User: A proline sits in a strand at the binding site of this phage tail protein, beside leucines and near loops carrying charged residues. How does an 88-residue helical minibinder meet that surface?

Target: MALEGMIAEVKLFAGNYAPQNWAFCDGKLLPISQHQALYSILGTSYGGNGTTNFQLPDLRGRTPVGAGNGPGLQTVQVGQKGGRETLTLGIPNLPSHSHTATSTTNLSISANSNDGNTKSPDGNYLSASVYQKDRSTTVPILTYTDSKGGATLNADSISGSVDVNIGNTGNGQPVPIRQPYQGMHYIICLNGTYPPRD

Starting binder: SRELFLKLSIELIEIFNDINDKFNGDEESEKYNEFSNVTFDVFIKYFKEGKFKTLSEFADLLEKYLKENGLGEYKEFAKDVFKALRKR

In silico complex, binder last:
């Protein structure tokens, strides 16, 4: 024999073909009639119908994990498959955060440099102040000045709102979560020493 | 006929193993396992009933079974299995 093993023993193998009496762990079905000793150890833990066939472990792209109930860990059953190659993050997976936004607001009060013609402010504009002396004569009232002073109108004299829209970023692509790896084969012993049990 | 049963069951295993690589990933592995289990259950039942002596004859019976039991989606899913069965 080129390689001695215990039936159902799994080991790493860097070659490109399975040694005599070993097989790759690639999920293949085996006939129970030809592999009764291996079947008595594996059963259908990795698949198969348990009547005519059973299945080998499938470790292609998978890392073995110790089965059982480790303290503080989720239980792992023999033959169980789990884990993911990628993770899609949603909003609940992000820390609380905010975005800085800035806006530039340009405000002006429209006015008319012509003489005023009404006393009502509703629906009208500020204009040059005048006193109507008679039907043909107006007297200017000096209301404006050419220098800035320190006074301001009541804060409620101008009202409005600014809408700031911040566009989405990110496109929800899955994040790869697999560690760096180097592929080689797992092989399982089909024929060899039978492990003692009873 | 026990010898014929074993011969045909081993050939059927070989057919499923030949397409094994196409069913990678958890969802595709579940479909492969389900179809495999159905196929072997039907194989055992119909062989015991004497309904076929070749896998080519079995292929026609399996196709009919899938259609009659609402499992017709597996015909396209496993067309390579049916092609291989019909060569035997």
């Amino acid at each position: 024999m080129a390689l001695e093993g215990m039936i159902a023993e799994v080991k790493l193998f860097a070659g490109n073909y399975a040694p005599q009496n070993w097989a790759f762990c690639d999920g293949k079905l085996l006939p129970i009639s030809q592999h009764q000793a291996l079947y008595s150890i594996l059963g259908t833990s990795y698949g198969g119908n348990g009547t005519t066939n059973f299945q080998l472990p499938d470790l292609r792209g998978r890392t073995p994990v110790g089965a059982g109930n480790g303290p503080g860990l989720q239980t792992v059953q023999v033959g169980q498959k789990g884990g993911r190659e990628t993770l899609t993050l949603g909003i609940p997976n992000l820390p609380s955060h905010s975005h800085t936004a800035t806006s530039t607001t340009n405000l002006s009060i429209s006015a008319n440099s012509n003489d005023g013609n009404t006393k009502s402010p509703d629906g009208n504009y500020l204009s040059a102040s005048v006193y109507q002396k008679d039907r043909s004569t107006t007297v200017p009232i000096l209301t404006y000045t050419d220098s800035k002073g320190g006074a301001t109108l009541n804060a409620d004299s101008i009202s409005g709102s600014v809408d700031v829209n911040i566009g989405n970023t990110g496109n929800g692509q899955p994040v790869p979560i697999r560690q760096p790896y180097q592929g080689m084969h797992y092989i399982i012993c089909l024929n060899g020493t039978y492990p003692p049990r009873d | 006929s026990r010898e014929l049963f074993l011969k045909l069951s081993i050939e059927l295993i070989e057919i499923f193993n030949d397409i094994n690589d196409k069913f990678n990933g958890d969802e595709e592995s579940e479909k492969y396992n389900e179809f495999s289990n159905v196929t072997f259950d039907v194989f055992i039942k119909y062989f015991k009933e004497g309904k076929f002596k070749t896998l080519s004859e079995f292929a026609d019976l399996l196709e009919k079974y899938l259609k009659e039991n609402g499992l017709g989606e597996y015909k396209e899913f496993a067309k390579d299995v049916f092609k291989a069965l019909r060569k035997r």

Reply: In binder helix 1, Ile10 and Ile13 rest against that proline, target Pro31, while Asn17 hydrogen-bonds to the backbone of target Leu29. Helix 2 reaches target Thr51, Thr52 and Arg62. All structures and effects here are computed, with each outcome reflecting how a model rates the interface, and none is measured.

User: The first step changes the binder's Ile13 to Leu and Ser29 to Leu. Ile13 packs against target Leu29, Pro31 and Asn53, and Ser29 grazes target Lys81. Would binding stay the same?

Reply: No, predicted binding falls sharply, and the model cannot place the binder with confidence. Leucine branches farther from the backbone than isoleucine and may fit poorly at 13, though either substitution could be responsible.

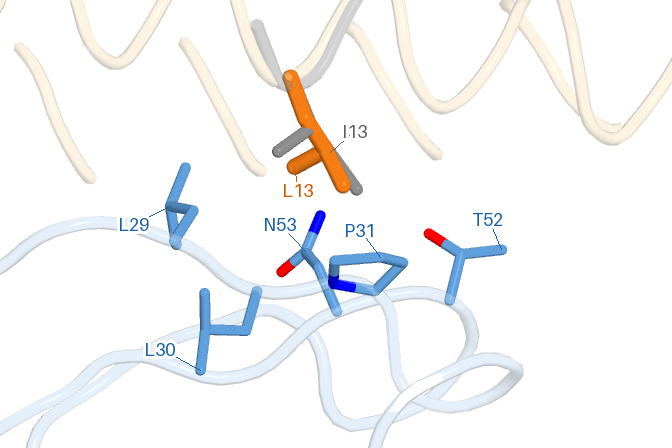
Ile13 to Leu near target Leu29, Pro31 and Asn53, with the old side chain gray, the new one orange and target residues blue. Dashes in these pictures mark polar contacts in a single prediction; only those that persist from model to model count as bonds in the text.

User: Could Ser9 to Thr in helix 1, with Glu76 to Pro in helix 4, strengthen binding? Neither original residue holds a steady target contact.

Reply: Yes, predicted binding improves, and this becomes the current lead. Thr9 packs against target Thr52, plausibly through its added methyl group. Pro76 stays off the interface, but an indirect contribution is possible.

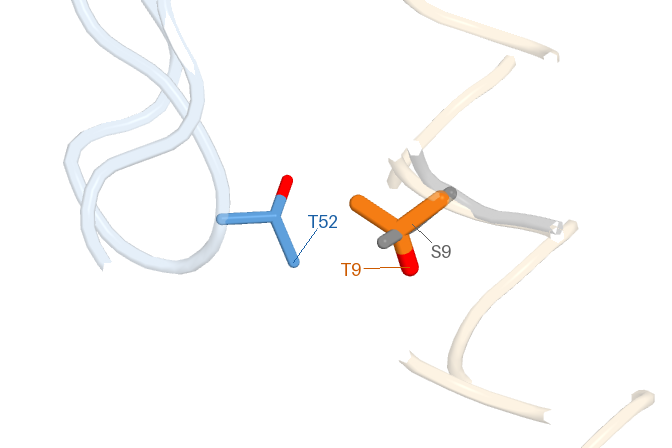
Ser9 to Thr beside target Thr52.

User: Are Leu6 to Glu and Ile13 to Val tolerated? Leu6, in helix 1, brushes target Ser33, and Ile13 covers target Leu29, Pro31 and Asn53.

Reply: No, predicted affinity drops, so the current lead stands. Glu6 still brushes Ser33, while the shorter Val13 keeps Leu29 and Pro31 but misses Asn53. Either the lost reach or the new charge at 6 might explain it.

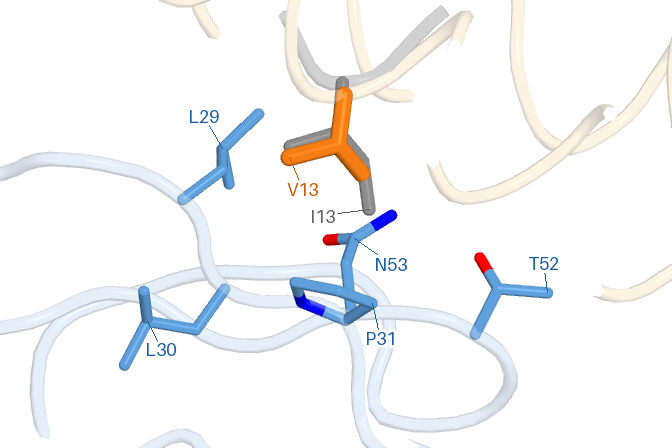
Ile13 to Val near target Leu29, Pro31 and Asn53.

User: Ile10 rests on target Pro31, and Asp21 of helix 1 forms salt bridges with target Lys28 and Arg60. With Ile10 to Gln and Asp21 to Trp, would binding hold?

Reply: Yes, it is predicted to stay about level, and the pair is not kept. Gln10 only skims target Pro31 and Gln34, and Trp21 finds no steady partner. New contacts may compensate: binder Phe16 packs on target Leu29, and binder Ser29 and Asn37 hydrogen-bond to target Lys81 and the Asn49 backbone, respectively.

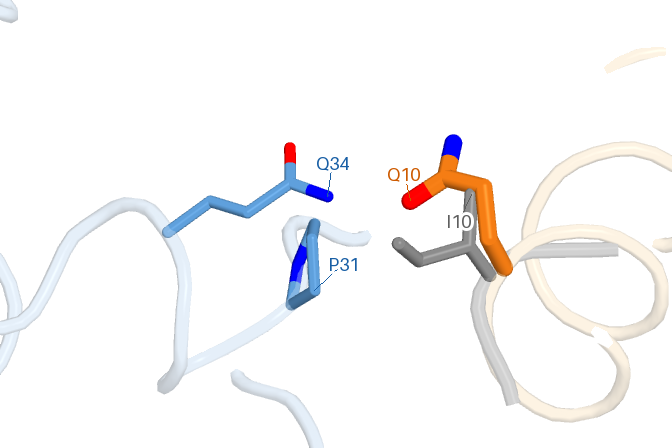
Ile10 to Gln beside target Pro31 and Gln34.

User: Could Ile13 to Met with Asn17 to Trp boost binding? Ile13 sits on the target's Leu29–Pro31 patch, and Asn17 lies against target Lys28 and Leu29, bonding to the latter's backbone.

Reply: No, predicted binding is far weaker, with no reliable pose, and both are dropped. Methionine lacks isoleucine's compact shape, and tryptophan probably cannot reproduce the hydrogen bond in that space.

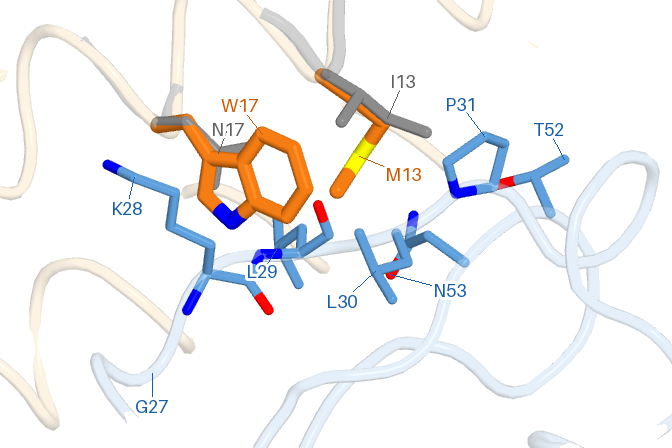
Ile13 to Met and Asn17 to Trp, laid onto the earlier pose near target Lys28, Leu29 and Pro31.

User: Does affinity survive Asn20 to Arg and Asp41 to Asn? Asn20, in helix 1, just reaches target Arg60, while Asp41, in helix 2, has no steady contact.

Reply: Yes, predicted affinity even improves, making this the current lead. Arg20 forms a salt bridge and a backbone hydrogen bond with target Asp26 and packs on target Gly27. Asn41 grazes target Asn49. The arginine's pairing may outweigh its closeness to the positive target Lys28 and Arg60, and the loss of binder Asp21's bridge to Lys28, though its effect is not isolated.

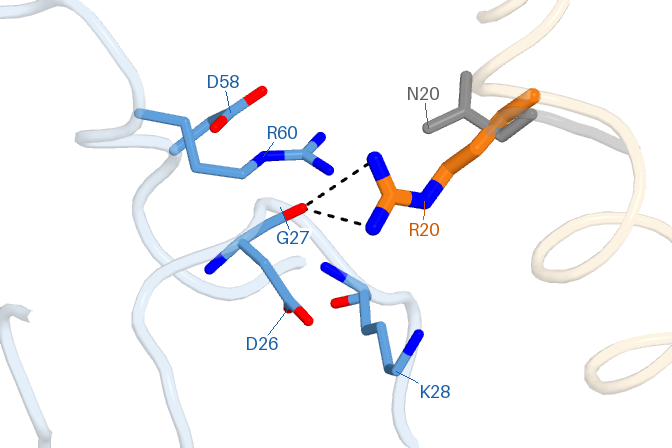
Asn20 to Arg among target Asp26, Gly27, Lys28 and Arg60.

User: Phe16 lightly touches target Leu29, and Ile44 of helix 2 packs against target Thr52. Would Phe16 to Leu and Ile44 to Ala leave binding unchanged?

Reply: No, the model predicts a large decrease, so neither is kept. Leu16 keeps the light touch, but Ala44 loses contact, even as binder Phe40 settles on target Asn53. Alanine is probably too short to cover the threonine, and losing the ring at 16 could also loosen the binder's own packing.

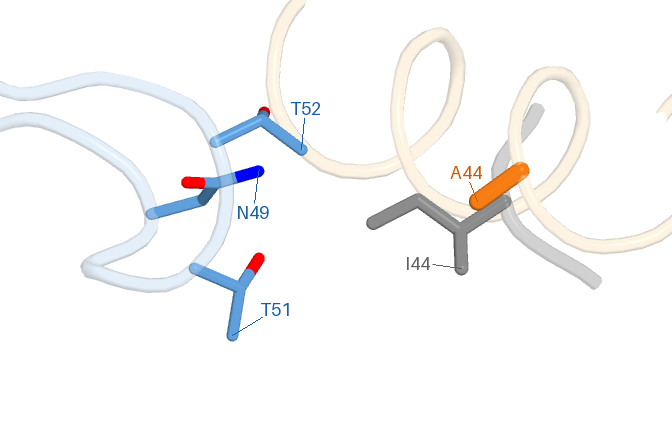
Ile44 to Ala near target Asn49, Thr51 and Thr52.

User: Might Ile13 to Trp and Ser36 to Met increase binding? Ile13 contacts target Leu29, Pro31 and Asn53, and Ser36 of helix 2 skims the same leucine.

Reply: No, predicted binding falls steeply, the pose becomes uncertain, and the current lead stays. Both side chains grow beside target Leu29, so crowding is a plausible cause.

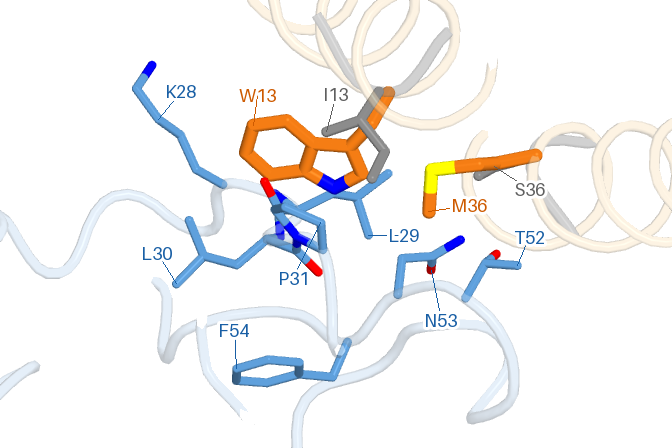
Ile13 to Trp and Ser36 to Met, laid onto the earlier pose near target Leu29, Pro31 and Asn53.

User: Is Ile13 to Val tolerated alongside Asn17 to Asp? The original residues span target Lys28, Leu29, Pro31 and Asn53, including the bond to Leu29's backbone.

Reply: Yes, with predicted affinity about unchanged, so the current lead remains. Val13 packs on target Leu29, Leu30 and Pro31. Asp17 keeps the backbone bond and adds a salt bridge to target Lys28. At target Thr52, binder Phe40 gains contact as Phe5 loses it. The new bridge may offset a cost of valine, or the earlier decline may have come from Glu6.

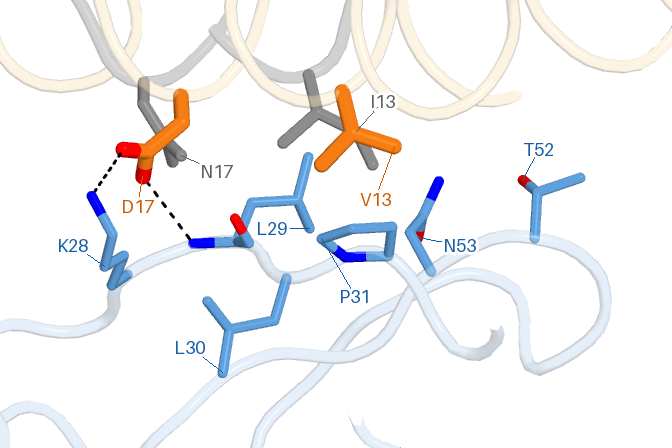
Ile13 to Val and Asn17 to Asp near target Lys28, Leu29, Leu30 and Pro31.

User: Asp21 pairs with target Arg60, and Asn41 grazes target Asn49. Would binding be the same after Asp21 to Glu and Asn41 to Gln?

Reply: No, it is predicted to decrease, and the pair is discarded. Glu21 keeps the salt bridge, Gln41 loses its faint contact, and binder Arg20 is no longer close to target Lys28. These small shifts do not clearly explain the decline.

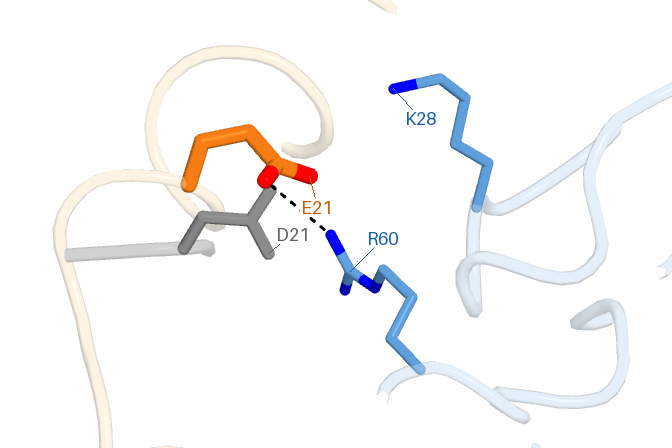
Asp21 to Glu near target Lys28 and Arg60.

User: Could Ile10 to Ser and Ile13 to Thr improve binding? Both isoleucines lie on target Pro31, with Ile13 also meeting target Leu29 and Asn53.

Reply: No, predicted binding is much weaker, without a dependable pose, so both isoleucines stay. Threonine resembles valine in shape but carries a hydroxyl, which suggests that making both positions small and polar leaves too little hydrophobic cover for the proline.

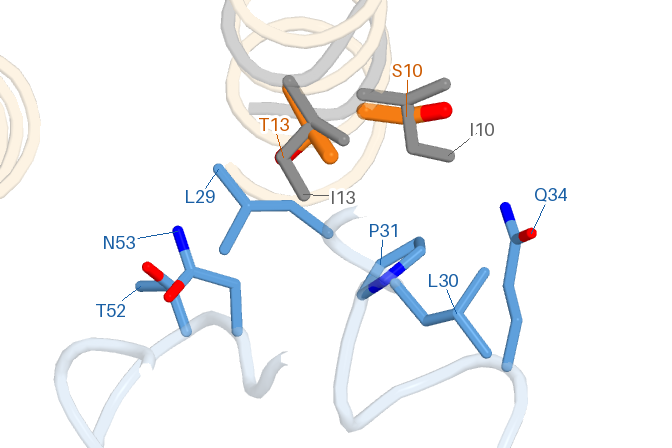
Ile10 to Ser and Ile13 to Thr near target Leu29, Pro31 and Gln34.

User: Can the binder take Leu6 to His and Asn33 to Gln without losing affinity? Leu6 brushes target Ser33, and Asn33 of helix 2 brushes target Gln55.

Reply: No, a large loss is predicted, and neither is adopted. His6 has no steady contact, while Gln33 lightly touches target Tyr46, Gly47 and Gln55. Such marginal contacts do not account for so large a drop.

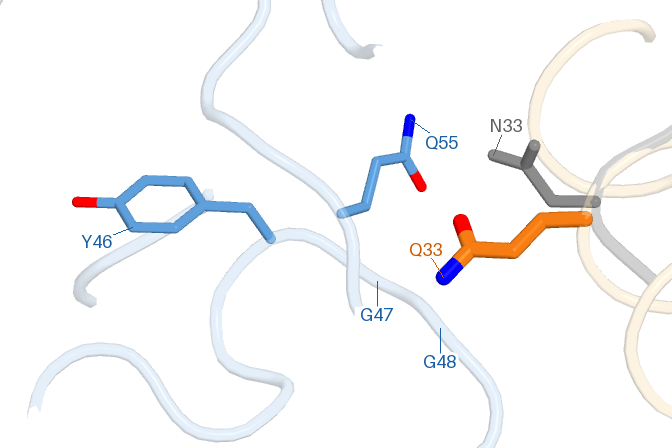
Asn33 to Gln near target Tyr46, Gly47 and Gln55.

User: Would binding stay level with Leu6 to Ile and Asn33 to Thr, starting from those same light contacts with target Ser33 and Gln55?

Reply: No, predicted binding declines, leaving the current lead in place. Ile6 packs more fully against target Ser33, while Thr33 loses touch with the target. Both new residues branch next to the backbone, which may suit these helices less well.

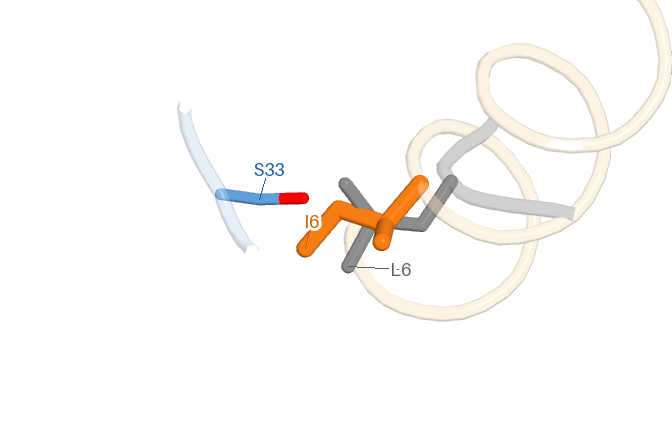
Leu6 to Ile beside target Ser33.

User: In helix 2, the binder's own Asp26 forms a salt bridge with target Arg62, and Phe43 has no steady target contact. Could Asp26 to Tyr and Phe43 to Glu raise binding?

Reply: Yes, the model predicts stronger binding, and this becomes the current lead. Tyr26 only grazes target Arg62 and Lys81, and Glu43 stays off the target. However, binder Glu30 now forms a salt bridge with Lys81, and binder Phe40 packs on target Asn53. The gain may come from helix 2 settling differently, with neither substitution separately credited.

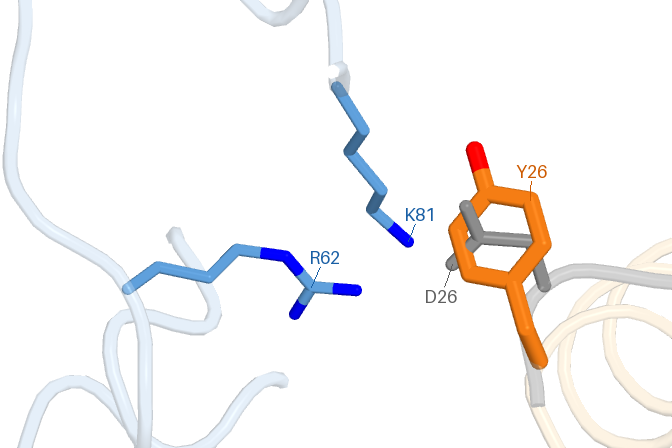
Asp26 to Tyr near target Arg62 and Lys81.

User: Are Leu6 to Ala and Asn37 to Ser tolerated? Leu6 skims target Ser33, while Asn37 of helix 2 packs on target Asn49 and hydrogen-bonds to its backbone.

Reply: No, predicted affinity falls, and the pair is rejected. Neither new residue holds a steady contact. Serine is probably too short to reach that backbone, though every variant replacing Leu6 also fares worse, always with a second substitution present.

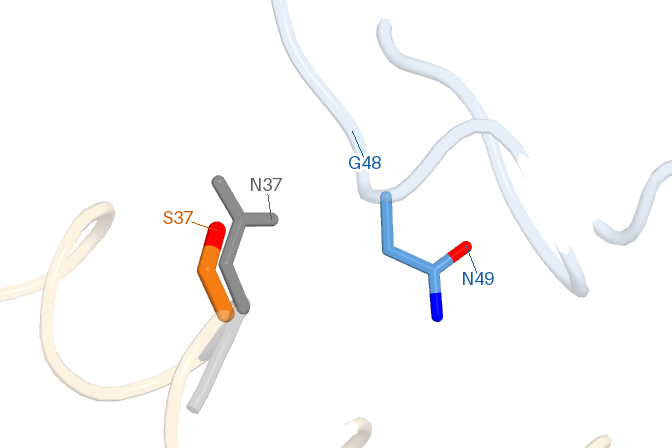
Asn37 to Ser near target Gly48 and Asn49.

User: Which design comes out best overall, and what does this target want?

Reply: The best carries Ser9 to Thr, Asn20 to Arg, Asp26 to Tyr, Asp41 to Asn, Phe43 to Glu and Glu76 to Pro. It is predicted to bind far better than the start, with a confidently modelled interface.

Its sequence: SRELFLKLTIELIEIFNDIRDKFNGYEESEKYNEFSNVTFNVEIKYFKEGKFKTLSEFADLLEKYLKENGLGEYKPFAKDVFKALRKR

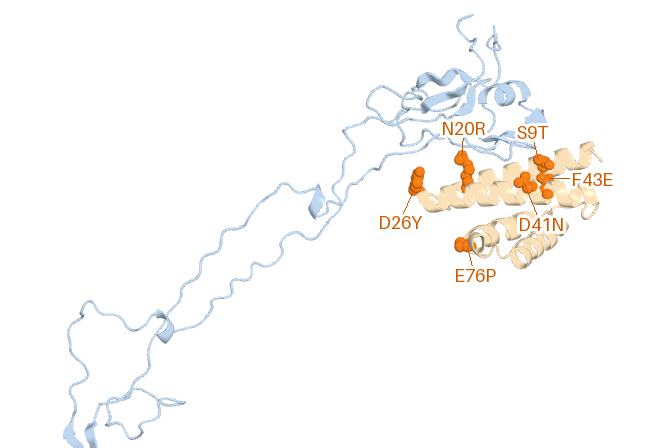
The whole final complex, with the target pale blue, the binder pale orange and side chains that differ from the start as orange spheres.

Reply: The predictions favor a compact, branched hydrophobe at binder position 13 over target Leu29 and Pro31, preferably isoleucine, with Ile10 alongside. Binder Phe5, Thr9 and Ile44 cover target Thr52, and Phe40 meets target Asn53.

Around this center, they favor short polar side chains that reach the target's backbone: Asn or Asp at 17 for Leu29, and Asn at 37 for Asn49. Complementary charges complete the interface, with binder Arg20 facing target Asp26, binder Asp21 facing Arg60 and binder Glu30 facing Lys81. The bridge to target Arg62 appears dispensable, and the one to Arg60 may be too.

Since substitutions come in pairs, individual blame is uncertain, but the predictions argue against Leu, Met, Trp or Thr at 13, bulk at 17, shortening residues 37 or 44, and replacing Leu6.